Biochemist: The target is a bacterial DUF1579 domain-containing protein, or possibly one domain of it. The binding site is mostly β-strands, with some adjoining loops, and the binder is a 71-residue minibinder.

Target: MKTFALLLLVLTTSTLAQHSSSAQLEEMKKLDFLIGEWKGEGWAEFIPGQRRTSSITENVQPKLGGMVLLIEGLGKAKVAGKEEEVAVHHALGIVSYDATAKQYRLKSYLADGRSTEAEAEFVEEGFQWRFQTPQGASIRYTVTLTEQGEWFEKGELSQDGKSWRQFHEMTLQKVK

Starting binder: MIFHFLDNEGFDKLKKEVEDFYDKNKDKIKTLEDFINLAVEYFELKKGGALYETIMQLYFIIKEVFKEKNQ

Predicted structure:
């Protein structure tokens, strides 16, 4: 009697855990196209009319048996008054799938200690993650693969959620 | 690339710094473009591997401060 109840409890908990893990793994596998080492160039125009260019690397690795992706992004550029290129952007992000909410999430950390979390989803144009700033602006980034297998990404900003301005674009080649 | 924004406390702190910068440099600042160029140069020297995120937020703050100071 007690042995039956113990075996039944073990079987039911294992089945529920496997179902949740299976759903998370299935959704994370949809992002396998991002796995690898990537290099290329991009531009960012945070101030209208003042476009900055940089060399970019992205390193994407599955972790925890594929339950998350670890993404390390580095942008380097020549800056006035400095002899060598400097890191102008350096971030570490973790992508996961929240099976309860049916929602991808991106938790990220900058080199200056800031962190944020964004919601993400597949849209018609690709894989998109979004922020709203505390000041009410909306920001979205969309990643897709080109027909040549390039990581193409654009960043867009909106003050009213209706009119969008592109402020960032990058194109990366997979190198490993 | 994942660009971040400051929370409300961090935003208020940076805005205070930008306001102080405007007040100290008012004689050099006639247009919004003057303010942008001077402030970006000044704050760019203070930031490391989050320079792009800093410039992004500065632009918002500079516009707001310039408007407030020139009402």
């Amino acid at each position: 009697m007690k042995t039956f109840a113990l075996l039944l409890l073990v079987l039911t908990t294992s089945t529920l855990a496997q179902h949740s893990s299976s759903a998370q793994l299935e959704e994370m596998k949809k992002l396998d196209f991002l796995i690898g080492e990537w290099k290329g160039e991009g531009w960012a125009e945070f101030i209208p009319g003042q476009r900055r260019t940089s060399s970019i690397t992205e390193n994407v690795q599955p972790k925890l048996g594929g339950m998350v992706l670890l993404i390390e992004g580095l942008g380097k550029a020549k800056v006035a008054g400095k002899e060598e290129e400097v890191a102008v952007h350096h971030a570490l992000g973790i992508v996961s799938y929240d099976a309860t909410a049916k929602q991808y999430r991106l938790k990220s950390y900058l080199a200056d200690g800031r962190s944020t979390e964004a919601e993400a989803e597949f849209v018609e144009e690709g894989f998109q993650w979004r922020f709203q700033t505390p000041q009410g602006a909306s920001i979205r980034y969309t990643v897709t693969l080109t027909e040549q297998g390039e990581w193409f990404e654009k960043g867009e900003l909106s003050q009213d959620g209706k009119s969008w301005r592109q402020f960032h674009e990058m194109t990366l080649q997979k190198v490993k | 690339m994942i660009f971040h924004f400051l929370d409300n406390e961090g935003f208020d702190k940076l805005k205070k710094e930008v306001e102080d910068f405007y007040d100290k440099n008012k004689d050099k600042i006639k247009t919004l473009e003057d303010f942008i160029n001077l402030a970006v140069e000044y704050f760019e020297l203070k930031k490391g591997g989050a320079l792009y995120e800093t410039i992004m937020q500065l632009y918002f703050i500079i516009k707001e401060v310039f408007k407030e100071k020139n009402q």

Structural biologist: Every structure and outcome here is predicted in silico, and none is measured. Positions refer to the binder, and residues such as F46 to the target. Each mutant is compared with the template, the best design so far.

Biochemist: Take L to M at position 6, M to D at position 56 and Y to W at position 59. The old residues touch R114, F46/F167 and I47/P48, respectively. How does predicted binding shift?

Structural biologist: Sharply downward, and the complex cannot be placed reliably. Charge against aromatic rings is a plausible cause, though no edit is isolated.

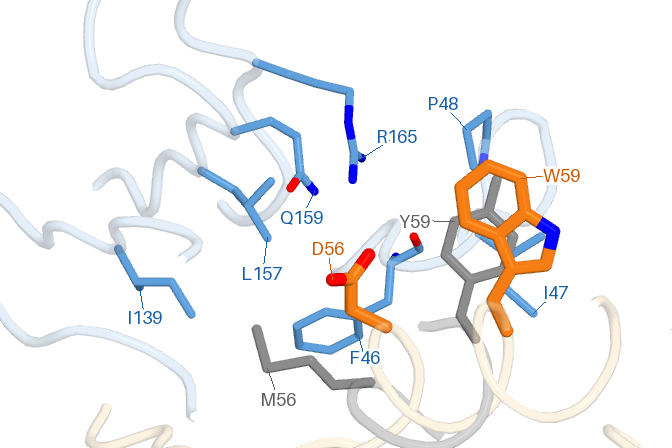
M to D at position 56 and Y to W at position 59 near F46, I47 and P48, with old side chains gray, new ones orange and target residues blue. These views use one predicted model apiece and draw its polar contacts as dashes; the text follows the consensus of the predictions, so the two can differ.

Biochemist: Next come M to S at position 1, G to D at position 49 and E to Y at position 53. Methionine nestles among I56, H89, H168 and M170, glycine bonds to H90's backbone, and glutamate hydrogen-bonds to H89. Is this a predicted downgrade?

Structural biologist: No, a lateral move. Serine only grazes the site, but aspartate reaches V86 and tyrosine lies against H89 and L110, perhaps compensating.

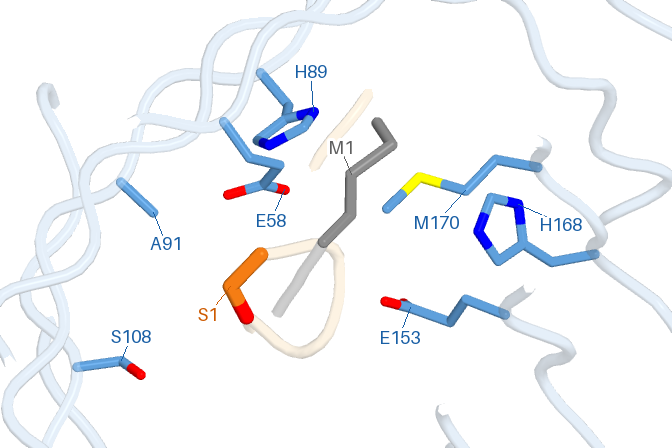
M to S at position 1, near E58, H89 and M170.

Biochemist: Consider E to K at position 44, L to Q at position 51 and E to T at position 53. These residues respectively salt-bridge R52, contact V88 and bond to H89. Does the modelled complex strengthen or weaken?

Structural biologist: It weakens. Glutamine bonds to A87's backbone and threonine to R114, but lysine puts positive charge beside R52, probably causing repulsion.

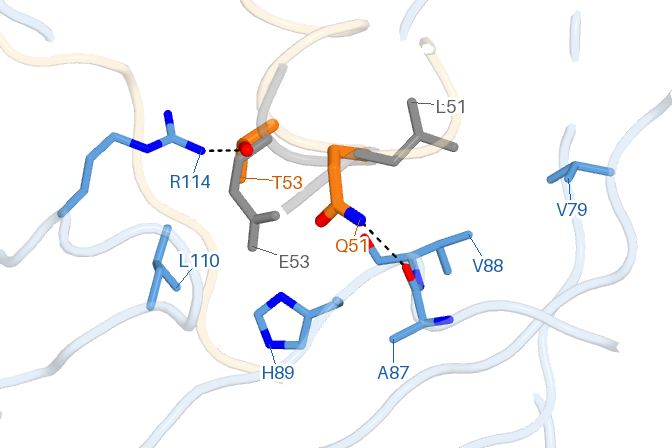
E to T at position 53 and L to Q at position 51, near A87, V88 and R114.

Biochemist: Do F to T at position 5, Y to E at position 52 and Y to N at position 59 hurt predicted binding? The rings rest on T133/I139, F46/R52/V88 and I47/P48.

Structural biologist: Yes, they hurt. The replacements lose I139, R52 and P48, respectively. Smaller polar side chains probably cover these largely nonpolar patches poorly.

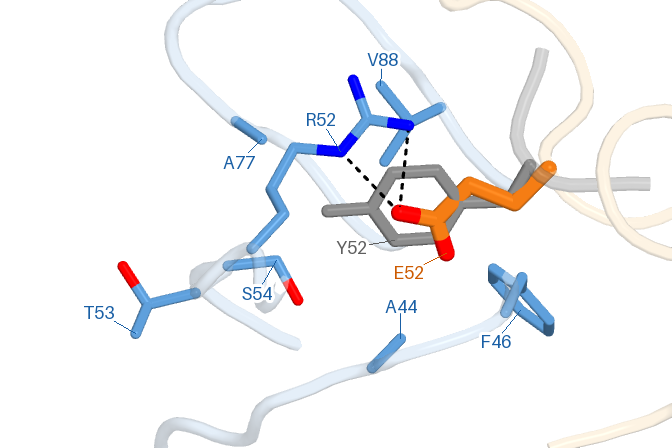
Y to E at position 52, near F46, R52 and V88.

Biochemist: What about M to T at position 1, F to T at position 5 and Y to I at position 52? The originals lie against I56, I139 and F46, among others. Is predicted binding worse?

Structural biologist: No, comparable. Threonine at position 1 keeps the backbone bonds to E58 and E153, and isoleucine meets F46, V88 and H89. Threonine at position 5 is tolerable here, so the previous loss more likely involves the other edits.

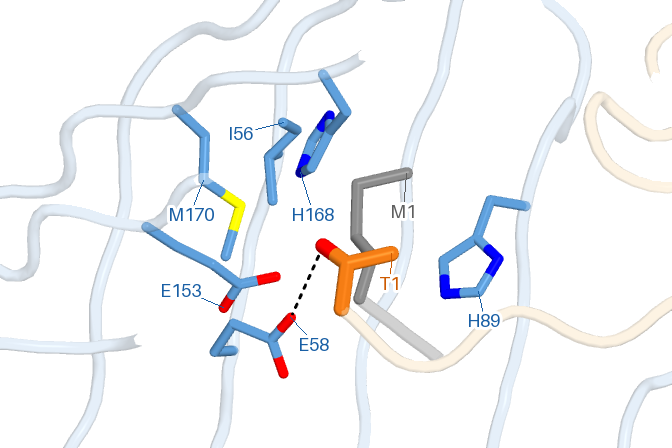
M to T at position 1, near E58, H89 and E153.

Biochemist: Take F to Y at position 3 and N to K at position 8. Phenylalanine sits among F46, H89, Y141 and H168, while asparagine brushes P134. Does predicted binding move?

Structural biologist: It doesn't shift. Tyrosine keeps most of the aromatic neighbors, apparently a fair substitute here, and lysine stays peripheral.

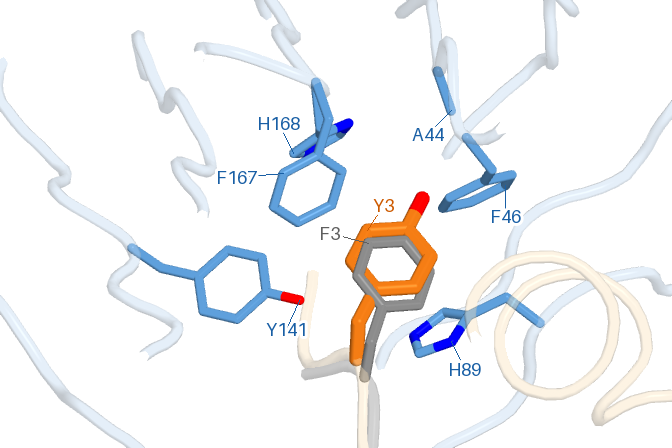
F to Y at position 3, near F46, Y141 and H168.

Biochemist: Are G to L at position 49 and E to T at position 53, replacing residues bonded to H90 and H89, a predicted downgrade?

Structural biologist: No, essentially level. Leucine finds no lasting partner, and threonine bonds to R114. Tolerating that threonine points toward position 44 or 51 for the earlier weakening.

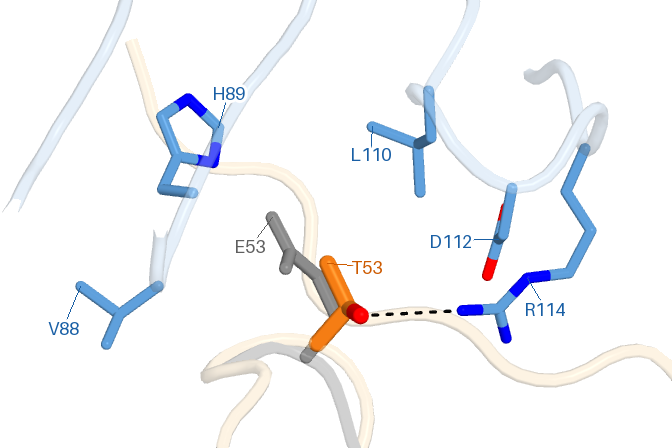
E to T at position 53, near H89 and R114.

Biochemist: Now I to V at position 36, E to I at position 44 and F to M at position 60, where the partners are I47, R52/V79 and A137. Is the modelled complex stronger or weaker?

Structural biologist: Weaker. Valine keeps I47, but the other replacements disengage. Losing the R52 salt bridge is again a suspect, though never tested alone.

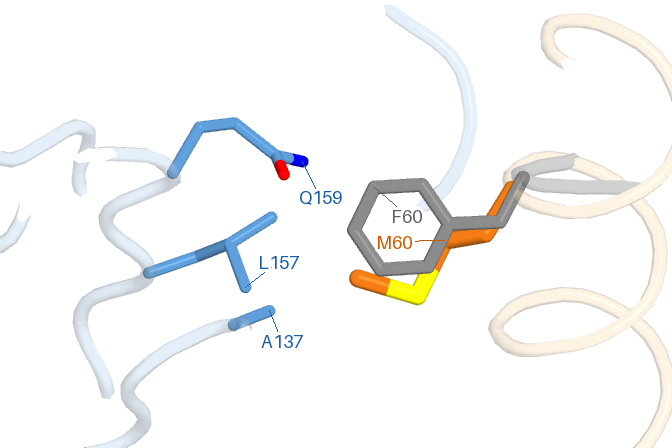
F to M at position 60, near A137 and L157.

Biochemist: Do I to D at position 36, A to S at position 50 and Q to M at position 57 harm predicted binding? The originals touch I47, D112 and, faintly, R114.

Structural biologist: Yes. Serine adds a hydrogen bond to D112 and methionine skims Q135, but aspartate sets a charge against nonpolar I47, which may outweigh that gain.

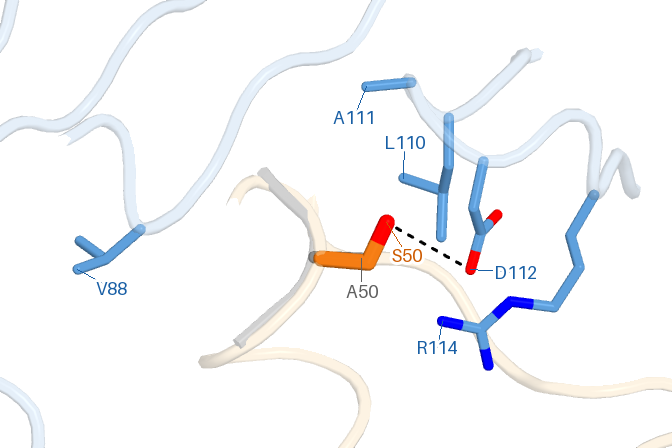
A to S at position 50, near D112 and R114.

Biochemist: Consider L to T at position 6, A to Q at position 50 and L to F at position 51, which contact R114, D112 and V88. Is this mutant expected to bind worse?

Structural biologist: No, about equally. Threonine keeps R114, glutamine drifts from D112, and phenylalanine trades V88 for R52. These positions seem accommodating.

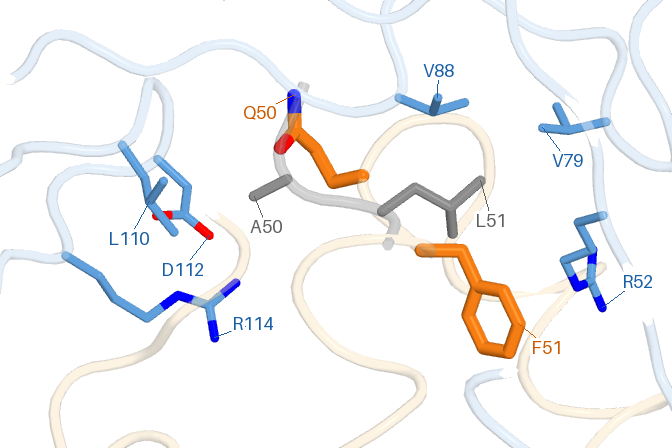
A to Q at position 50 and L to F at position 51, near R52, V88 and D112.

Biochemist: How does predicted binding shift with I to N at position 2 and N to L at position 8? Isoleucine touches L106 and S108, and asparagine brushes P134.

Structural biologist: It holds steady. Asparagine at position 2 makes only glancing contacts, while leucine settles against P134, possibly offsetting the loss.

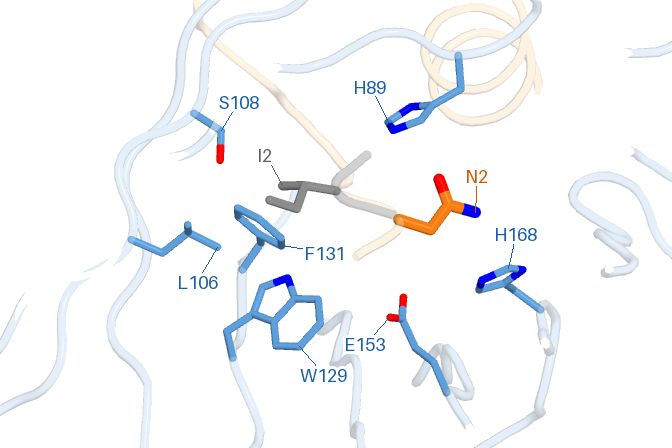
I to N at position 2, near L106, S108 and W129.

Biochemist: Next are M to Q at position 1, E to D at position 53 and M to F at position 56. The old residues meet I56/H89/H168/M170, H89/L110 and F46/F167. A predicted downgrade?

Structural biologist: No, an upgrade, and all these edits enter the template. Glutamine keeps much of methionine's packing and bonds to L74's backbone. Aspartate retains H89 while its backbone bonds to R114, and phenylalanine spans F46 and L157. Extra hydrogen bonding and fuller nonpolar coverage may both contribute.

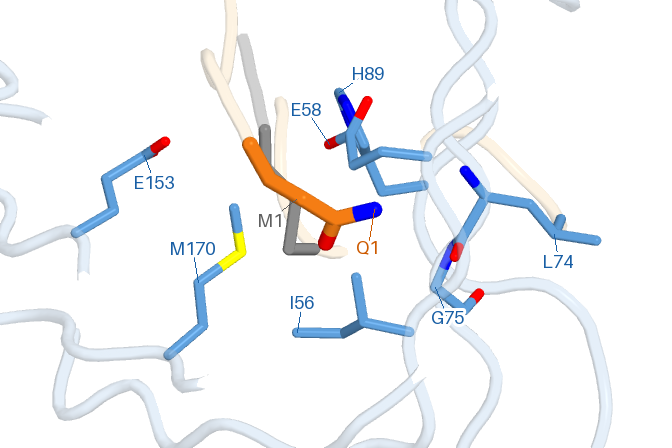
M to Q at position 1, near I56, L74 and H89.

Biochemist: In that template, take G to A at position 49 and I to L at position 55. Glycine bonds to the A87 and H89 backbones, and isoleucine touches F46 and I47. Do they strengthen or weaken the modelled complex?

Structural biologist: They strengthen it, and both carry forward. Alanine touches A87 and extends the backbone pairing to H90, while leucine meets F46 and R52. A methyl may fit along this strand where the earlier, larger replacements could not, but the credit cannot be divided.

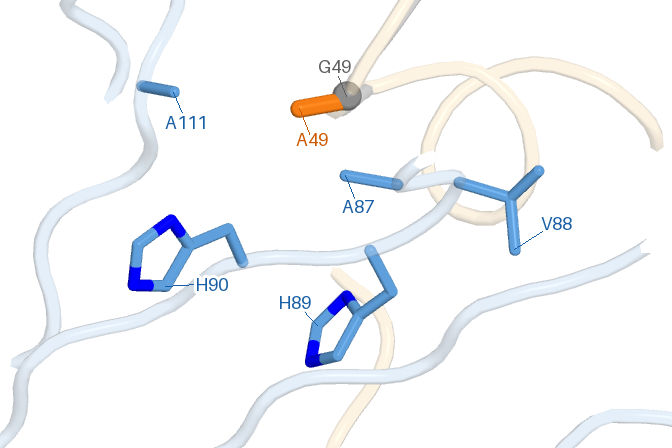
G to A at position 49, near A87, H89 and H90.

Biochemist: Do L to P at position 6, D to E at position 7 and L to E at position 55 hurt predicted binding? The originals touch R114, P134 (lightly) and F46/R52.

Structural biologist: Yes, severely, although glutamate at position 55 salt-bridges R52. Proline keeps R114, and position 7 stays marginal. Burying charge against F46 and I47 may be costly, or proline may distort the binder's N-terminal loop.

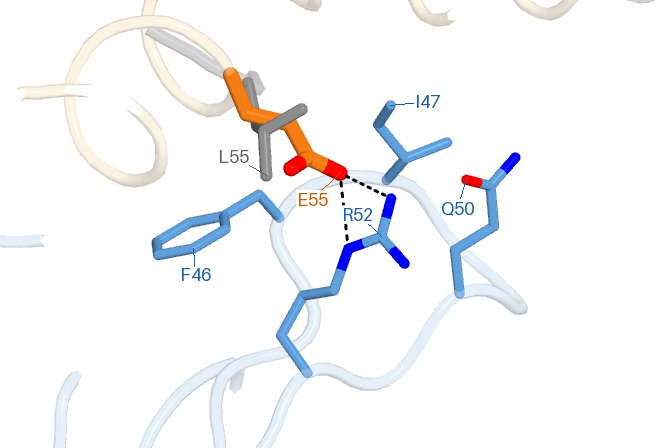
L to E at position 55, near F46, I47 and R52.

Biochemist: Take F to Y at position 3 with T to N at position 54. Phenylalanine now sits among F46, H89, F167 and H168, and threonine bonds to R114. Is predicted binding worse?

Structural biologist: Yes, worse. Asparagine keeps that bond, but tyrosine leaves the aromatic cluster and loses the backbone bond to Y141, which may explain the drop.

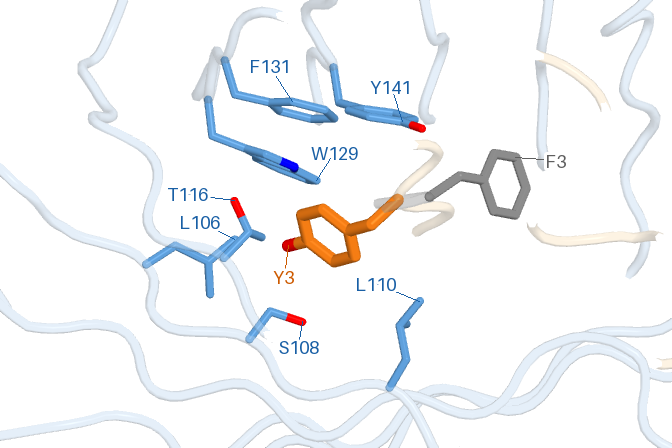
F to Y at position 3, near T116, F131 and Y141.

Biochemist: Pair F to Y at position 3, in that same cluster, with L to M at position 14, which has no stable target contact. How does predicted binding shift?

Structural biologist: Downward. Tyrosine stays seated but misses F167, and methionine remains off the interface. The contacts offer no clear explanation.

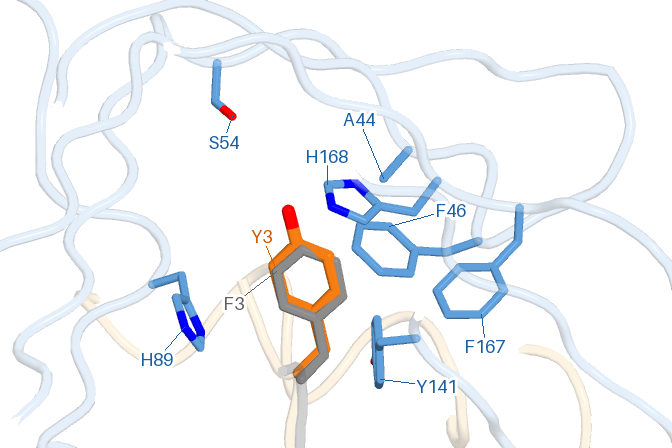
F to Y at position 3, near F46, H89 and F167.

Biochemist: And F to Y at position 3, in the aromatic cluster, with Q to D at position 57, whose glutamine bonds to Q135? Is that a predicted downgrade?

Structural biologist: No, a lateral move. Tyrosine again stays seated without F167, and aspartate only skirts R114 and Q135. So tyrosine's effect seems to depend on its companions, and it never accompanies a gain.

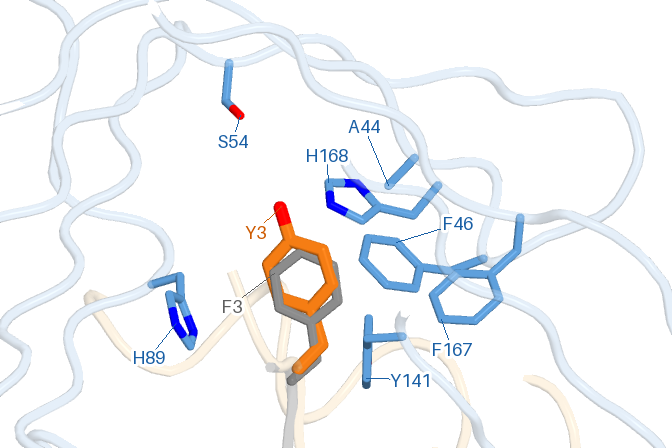
F to Y at position 3, near F46, Y141 and H168.

Biochemist: Which design comes out best?

Structural biologist: The template with glutamine at position 1, alanine at 49, aspartate at 53, leucine at 55 and phenylalanine at 56. Its predicted binding is far better than the start's, and its interface is modelled with confidence.

Final binder: QIFHFLDNEGFDKLKKEVEDFYDKNKDKIKTLEDFINLAVEYFELKKGAALYDTLFQLYFIIKEVFKEKNQ

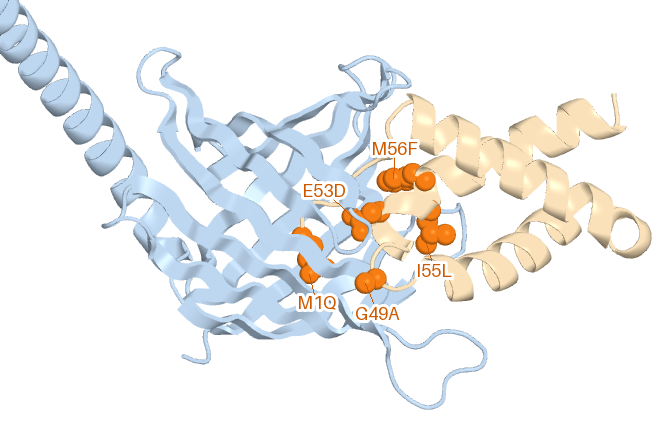
The whole final complex, with the target pale blue, the binder pale orange and side chains that differ from the start as orange spheres.

Biochemist: What does this target want from a binder?

Structural biologist: The predictions favor an N-terminal loop anchored by glutamine at position 1 and phenylalanine at 3, alanine at 49 pairing with the A87–H90 strand, and aspartate at 53 beside H89. They favor nonpolar or aromatic side chains at 36, 52, 55, 56 and 59 around F46 and I47, with glutamate at 44 facing R52. Since edits come in groups, the warnings are inferences: avoid charge against that nonpolar patch, losing the acid at 44, and possibly proline at 6.